# Nanobody mutations against dihydroneopterin triphosphate diphosphatase

Target, dihydroneopterin triphosphate diphosphatase from Pseudomonadota: MLKRPVSVLVVIITETGDAAIMQRADDDQFWQSVTGSVESGEDIESAAIRELAEETGLTPKMGRWINMNHSVCYTIRPQWRHRYPSGVVTNTEHWFALVLPKTVPLKLAPLEHLDYRWLTASQAQSQCSSASNAKAIQRLLDSM

Starting nanobody (numbered sequentially, not by an antibody scheme): EVQLVESGGGLVQAGGSLRLSCVASGITLDDYAMAWYRQPPGNERDWVATIIDDFIGYADSVKGRFTVSRDNAKNTLYLQMNSLEPEDTATYYCWDILRKIWGQGTLVTVSS

The two are predicted to dock like this:
């Protein structure tokens, strides 16, 4: 199935300043927050909550769920373009966050992510592989 | 050993209603992270609704007509489908988001 060029990003951070990033199964050098495509007919916040649960086993009631009310448009990396309809070269990404009281174990989806790390938010920002992800972490920190 | 079993499908005329059930068995199930999907004949599986804790989301095509609910005492998830249309014809599946388990599906056929 081809992906829609509309996605979500969910930053997971703790009240103590730790953030989680995960290693992609399809590119083991790529580390990221929760991300996934919005499905046909799915509203954006529903997609964010679903992707959070699917990729990490976390749900909004475990912490403070935040709609950051922000989106960015970026060029899809060439290695991923085959997953989108012909002629699609940009993706619009909508930002959310879950703020937890403390770090917890994640239940990863092994077809999507191989490993995860809890790092300081600054380290997570520097080690995540996309500019939009790093900016989302910074924007969340600025609001805290 | 964990199983999800859907029931309640059948033939119904347009404008009618059906209530689907998804019963979980074989393990203590987190009822708070479940979804409904449907697969129209000859097509790919489409998202219908998600229930995670108190959050419930619906596909635009079913909003106002379908309602998700649960009965924790019976370990059962429900999908109430009202004002059914022929395009609602599909096999309906429940999905356990956290355990990544599909049910076997129940066929709904809506005739005009």
């Amino acid at each position: 199935m081809l992906k829609r060029p509309v996605s979500v990003l969910v930053v997971i951070i703790t009240e103590t300043g730790d953030a989680a990033i995960m290693q992609r199964a399809d590119d083991d050098q790529f580390w990221q927050s929760v991300t996934g495509s919005v499905e046909s007919g799915e509203d954006i916040e529903s997609a964010a909550i679903r992707e959070l649960a699917e990729e990490t086993g976390l749900t909004p009631k475990m912490g403070r769920w935040i709609n950051m009310n922000h989106s960015v448009c970026y060029t899809i990396r060439p290695q991923w373009r085959h997953r989108y309809p012909s002629g699609v070269v940009t993706n619009t990404e909508h930002w959310f966050a879950l703020v937890l009281p403390k770090t917890v174990p994640l239940k990863l989806a092994p077809l999507e992510h191989l490993d995860y790390r809890w790092l300081t938010a600054s380290q997570a920002q520097s080690q995540c592989s996309s500019a939009s992800n790093a900016k989302a972490i910074q924007r969340l920190l600025d609001s805290m | 050993e964990v199983q999800l079993v859907e029931s309640g499908g059948g033939l119904v005329q347009a404008g009618g209603s059906l209530r689907l059930s998804c019963v979980a068995s074989g393990i203590t199930l987190d009822d708070y992270a479940m979804a409904w999907y449907r697969q129209p004949p000859g097509n790919e599986r489409d998202w219908v609704a998600t229930i995670i804790d108190d959050f419930i989301g619906y596909a635009d095509s079913v909003k106002g007509r379908f309602t998700v609910s649960r009965d924790n005492a019976k370990n059962t998830l429900y999908l109430q489908m009202n004002s059914l249309e022929p395009e609602d014809t599909a096999t309906y599946y429940c999905w356990d988001i956290l355990r990544k388990i599909w049910g076997q599906g129940t066929l709904v056929t809506v005739s005009s």

All structures and outcomes here were computed, and none was checked by experiment.

## 1. F55L

Once F55L was in the sequence, predicted affinity was lower. In the starting nanobody, F55 in CDR2 lay against the target's helical residues S46 and I49. The leucine candidate could not be placed on the target with confidence, so its contacts were unknown. A smaller, branched side chain may have covered this surface less well than a flat ring.

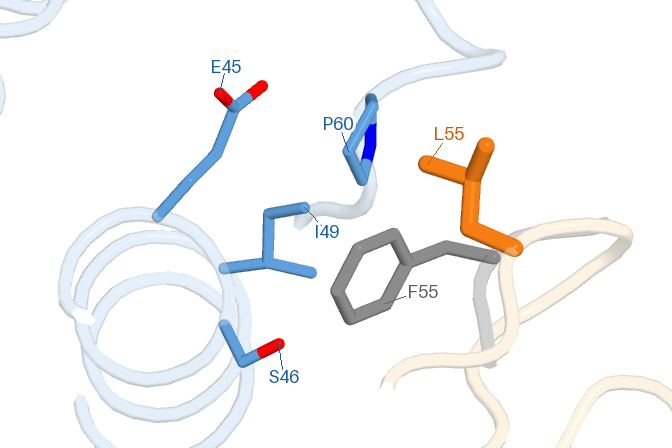
F55L beside target E45, S46, I49 and P60, with the old side chain in gray, the new one in orange and target residues in blue. These views use one predicted model apiece and draw its polar contacts as dashes; the text goes by what most predictions agree on, which may be fewer bonds.

## 2. L98I

L98I, within the binder's CDR3, was predicted to favor binding. Isoleucine rested on target A53 and G57 just as leucine had, while binder D53 gained a hydrogen bond to the backbone of target K61. Alanine and glycine offer a shallow surface, and a side chain that branches nearer its backbone may have seated the binder better there. This candidate became the parent sequence.

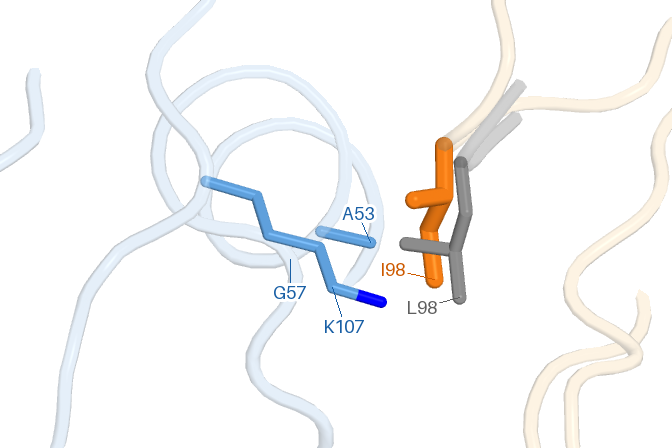
L98I with target A53, G57 and K107.

## 3. Y58M

Computed affinity following Y58M turned out about the same. The CDR2 tyrosine had only grazed target G41 and D43, and methionine grazed G41 alone. Elsewhere, binder I98 reached target K107, while binder D53 lost its hydrogen bond to the target's K61 backbone. Position 58 appeared to contribute little with either side chain, and the parent sequence was kept.

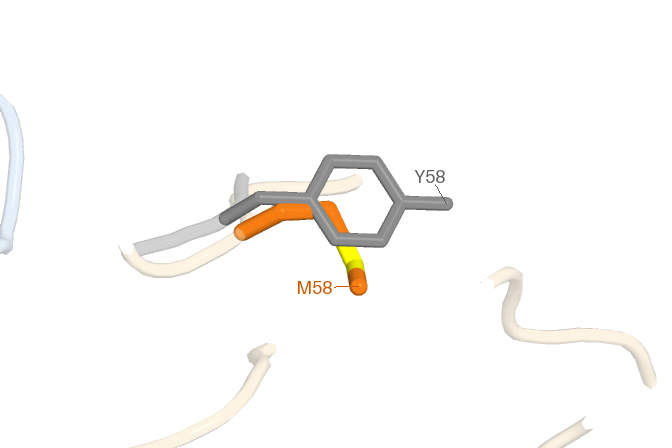
Y58M, with no target residue near enough to be drawn.

## 4. A59I

The A59I candidate was expected to bind more weakly than the parent sequence. Isoleucine turned this CDR2 position's faint touch on target G41 into real packing, and binder D31 gained a salt bridge to target K61. These added contacts did not explain the decline. The mutation was dropped.

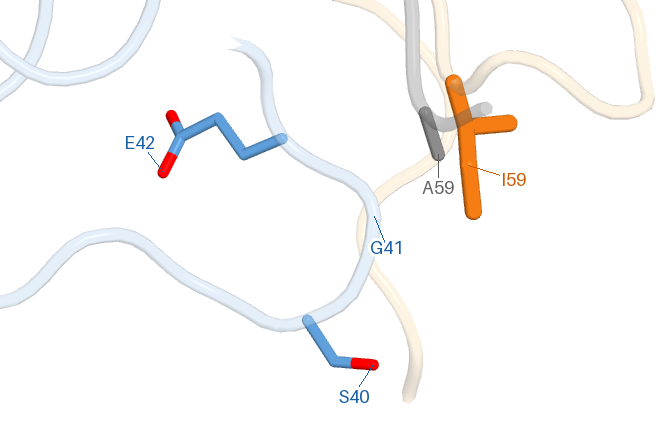
A59I with target S40, G41 and E42.

## 5. F55Y

Set against the parent sequence, F55Y was predicted to be worse. In the parent, F55 leaned on target I49. Tyrosine kept that contact and also packed against and hydrogen-bonded to target S46. However, binder D53 and K100 lost their hydrogen bonds to the target backbone at K61 and E54, respectively. Making room for the longer side chain may have shifted the binder at their expense.

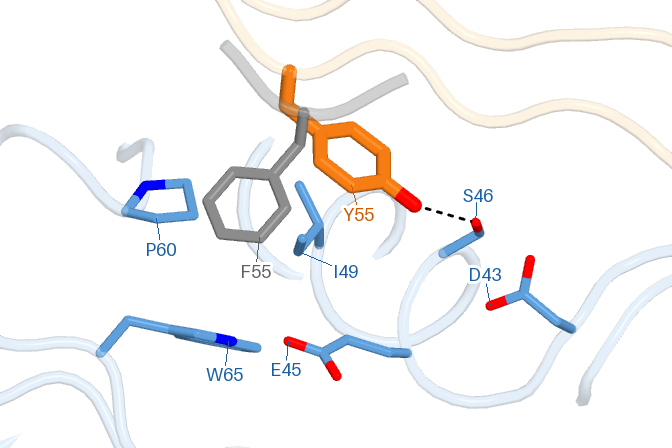
F55Y among target residues including S46, I49, P60 and W65.

## 6. F55H

With F55H present, the binder's modelled hold on the target tightened. Like tyrosine, histidine kept the contact with target I49 and added packing and a hydrogen bond at target S46, but this time the backbone hydrogen bonds survived. Binder I52 also reached target R50, although framework W47 lost touch with target S46. The compact polar ring plausibly satisfied the serine without displacing the rest of the interface. F55H joined L98I in the parent sequence.

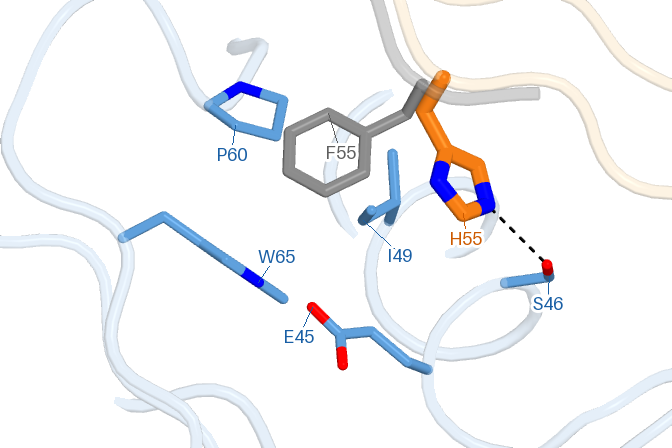
F55H with target E45, S46, I49, P60 and W65.

## 7. I97Y

Once I97Y was introduced, predicted affinity fell. I97 in CDR3 had sat on A53 and E54 of the target helix. Tyrosine kept E54 but traded A53 for target R50, and binder I52 lost its own contact with that arginine. The ring was probably too large for the spot over the alanine, and isoleucine was retained.

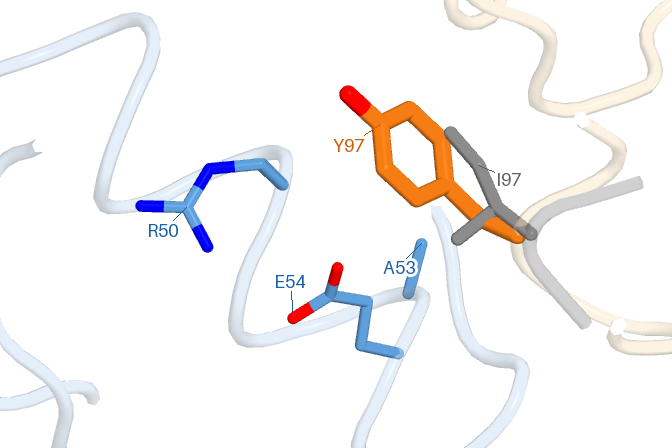
I97Y with target R50, A53 and E54.

## 8. D53W

D53W in CDR2 was predicted to disfavor binding strongly. The aspartate had nestled against target T59 and K61, hydrogen-bonding to T59 and to the K61 backbone. Tryptophan still touched both residues but made neither bond, and binder H55 lost its hydrogen bond to target S46 as well. The bulky indole seemed both to remove a polar anchor and to disturb its neighbor in the loop.

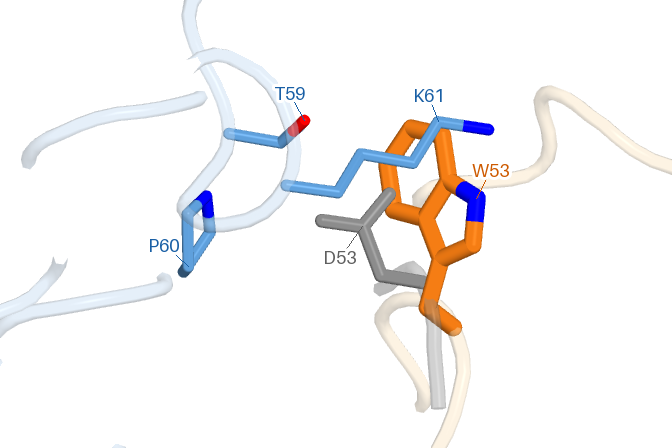
D53W with target T59, P60 and K61.

## 9. D53A

Computed affinity following D53A came out lower. Alanine kept only the packing against target K61, giving up the bond to that residue's backbone and all contact with target T59. Since alanine added no bulk, the result suggested that the aspartate's interactions were valuable in themselves. The penalty was smaller than with tryptophan, perhaps because binder H55 kept its hydrogen bond.

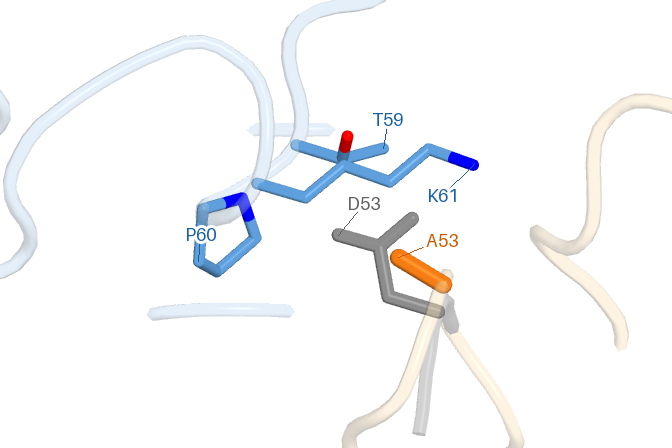
D53A with target T59, P60 and K61.

## 10. T50G

The T50G candidate was expected to bind about as tightly as the parent sequence. T50 in the binder's CDR2 had only brushed target R50, and glycine made no lasting contact with the target. There was apparently little interaction to lose, and the mutation was not carried forward.

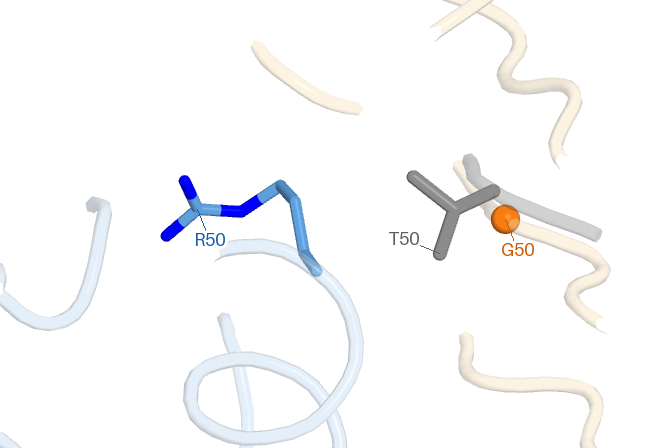
Binder mutation T50G with target R50.

## 11. G57Q

Compared with the parent sequence, G57Q was predicted to be roughly equivalent. The binder's G57, in CDR2, had scarcely reached target S46. Glutamine packed against target E42 and hydrogen-bonded to target S46 and the D43 backbone.

Meanwhile, framework E44 parted from target M1, framework W47 parted from target E42, and the backbone hydrogen bond between binder D60 and target G41 disappeared. Binder R70 also came near the similarly charged target K61. Gains and losses may have cancelled, and glycine stayed.

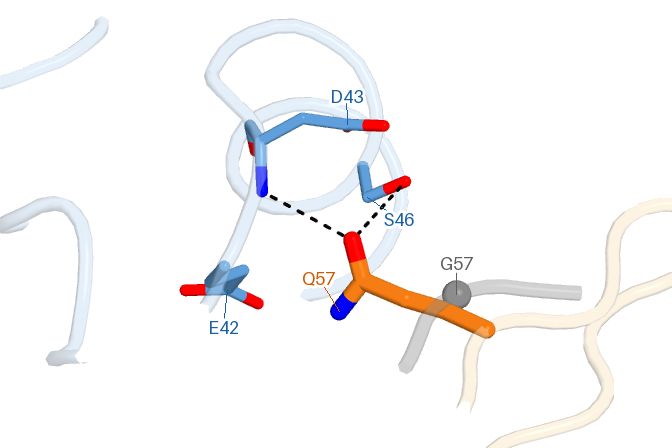
Binder mutation G57Q with target E42, D43 and S46.

## 12. K100L

With K100L present, the binder's modelled grip held about steady. K100 in CDR3 had hydrogen-bonded to the backbone of target E54 and rested on target A109. Leucine kept only the A109 contact, while binder I98 gained packing against target K107. Nonpolar contact may have made up for the missing bond, and the positive charge seemed dispensable. The parent sequence was unchanged.

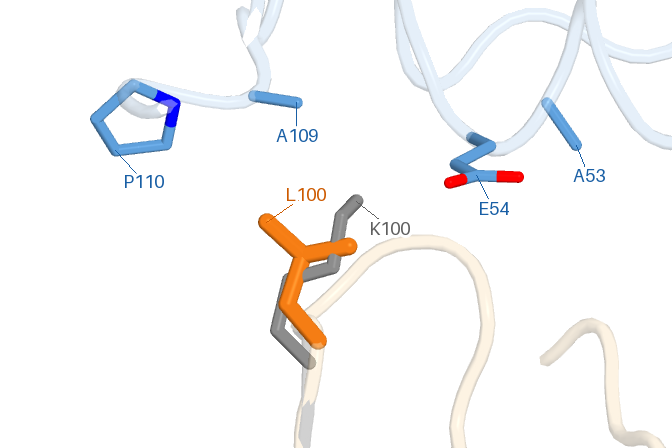
K100L with target A53, E54, A109 and P110.

## 13. D53N

Once D53N was in place, predicted affinity was essentially unchanged. Asparagine reproduced the aspartate's packing against target T59 and K61, along with its hydrogen bonds to T59 and the K61 backbone. Together with the alanine and tryptophan candidates, this implied that size and hydrogen bonding mattered more here than negative charge. Aspartate remained in the parent sequence.

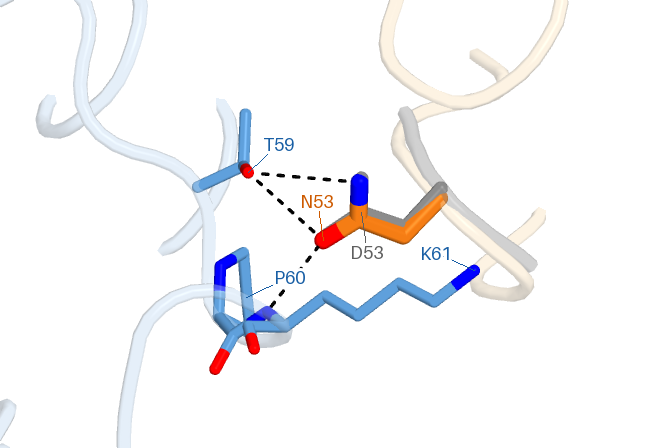
D53N with target T59, P60 and K61.

## 14. I97F

I97F in CDR3 was predicted to weigh heavily against binding. Like tyrosine, phenylalanine lay on target R50 and E54, where isoleucine had covered A53 and E54. Framework E44 also lost target M1, and binder R70 approached the like charge of target K61. Because the ring fared poorly with or without a hydroxyl, its bulk and shape were a likelier problem than polarity.

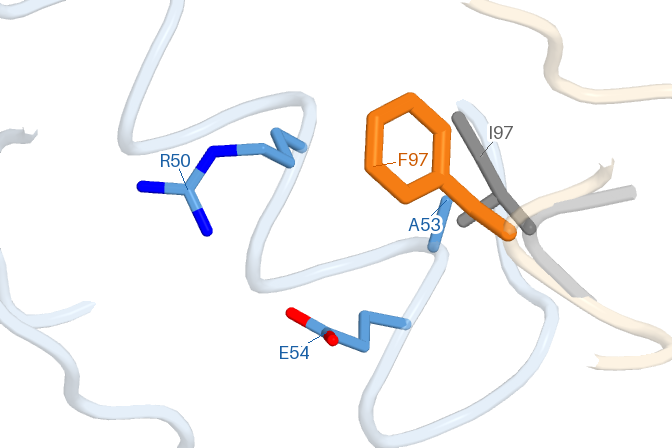
I97F with target R50, A53 and E54.

## 15. K100H

Computed affinity following K100H turned out higher. Histidine preserved the lysine's hydrogen bond to the target E54 backbone and its contact with target A109, and it packed against E54 too. Binder W95 also settled on E54, and framework W47 regained target S46. The ring's combination of bonding and packing apparently outweighed a new approach between the positive charges of binder R99 and target K107. K100H was added to the parent sequence.

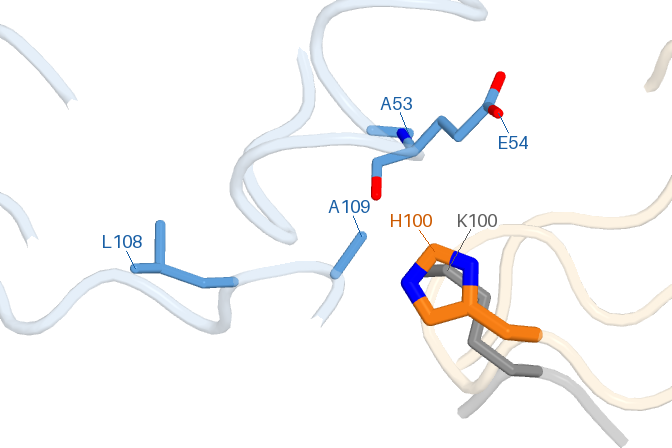
K100H with target A53, E54, L108 and A109.

## 16. I52L

The I52L candidate was expected to bind less tightly than the parent sequence. I52 in CDR2 had spanned target I49, R50 and T59. Leucine kept I49 and T59 but exchanged R50 for target P60, while binder I97 picked up R50. Since the two side chains are the same size, the loss probably came from their different branching.

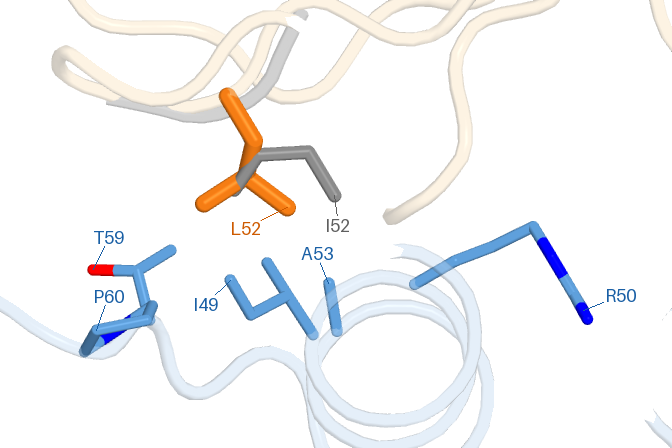
I52L with target I49, R50, A53, T59 and P60.

## 17. I52F

Relative to the parent sequence, I52F was predicted to be far worse. Of the isoleucine's target partners, phenylalanine kept only I49. Neighboring binder D53 gained a salt bridge to target K61 but lost its hydrogen bond and packing with target T59, and framework W47 lost target S46. The ring likely pushed this part of CDR2 away from T59, a loss the salt bridge did not repay.

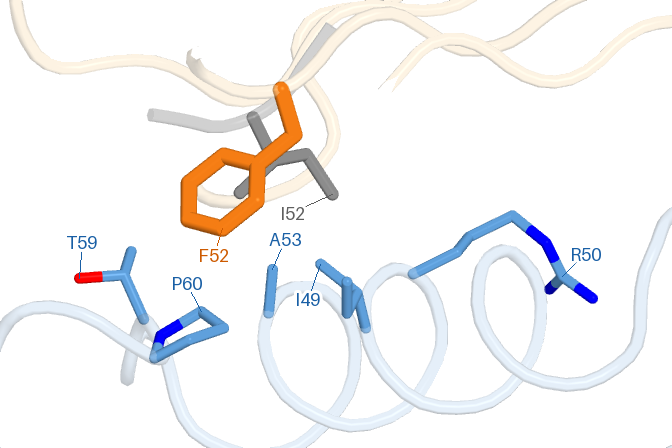
I52F with target I49, R50, A53, T59 and P60.

## 18. H100F

With H100F present, the binder's modelled hold loosened sharply. Phenylalanine still lay on target A109 but lost the histidine's backbone hydrogen bond and packing at target E54. Framework W47 left target S46, and separating binder R99 from the like charge of target K107 did not compensate.

Histidine's advantage therefore seemed to need its polar nitrogens as well as a flat ring. The missing bond was unlikely to be the whole explanation, since leucine had given it up at no clear cost relative to lysine. The larger ring may also have fitted poorly.

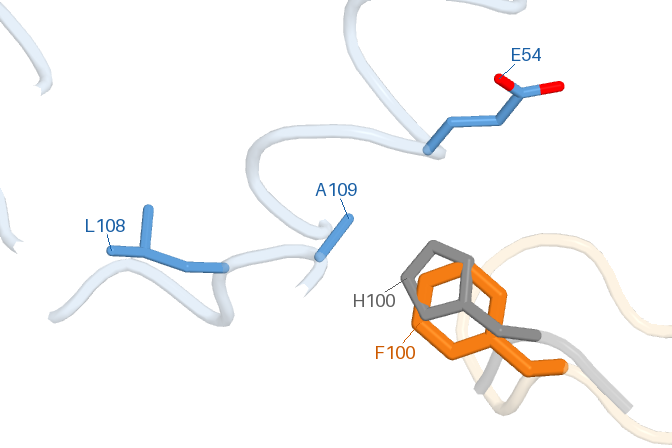
H100F with target E54, L108 and A109.

## Final design

The best design carried F55H+L98I+K100H. It was predicted to bind far better than the starting nanobody, and its interface was modelled with confidence.

Final sequence: EVQLVESGGGLVQAGGSLRLSCVASGITLDDYAMAWYRQPPGNERDWVATIIDDHIGYADSVKGRFTVSRDNAKNTLYLQMNSLEPEDTATYYCWDIIRHIWGQGTLVTVSS

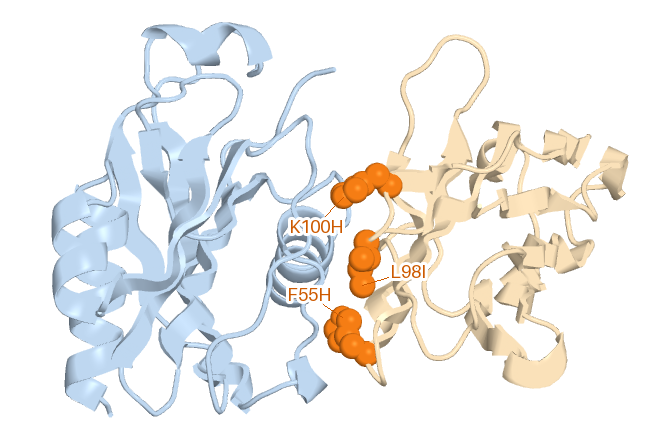
The whole final complex, with the target in pale blue, the binder in pale orange and the side chains of F55H+L98I+K100H as orange spheres.

## What this target wanted from a binder

In CDR2, the predictions favored isoleucine at binder position 52, bridging target I49, R50 and T59. At position 53 they favored a short hydrogen-bonding side chain, aspartate or asparagine, facing target T59 and the K61 backbone. At position 55 they preferred histidine, which bonded to target S46 while covering I49.

In CDR3, they favored isoleucine at positions 97 and 98, over target A53, E54 and G57, and histidine at 100, which bonded to the target E54 backbone while packing against E54 and A109. Framework Y37, E44, W47 and D60 completed the modelled interface around target M1, E39, G41, E42 and S46, but were never mutated. The mutations tried at binder positions 50, 57 and 58 made little difference.

The predictions argued against phenylalanine at binder positions 52, 97 and 100, tyrosine at 55 and 97, leucine at 52 and 55, isoleucine at 59, and alanine or tryptophan at 53. Overall, they favored compact side chains that added packing or a hydrogen bond while leaving the existing bonds to the target backbone in place.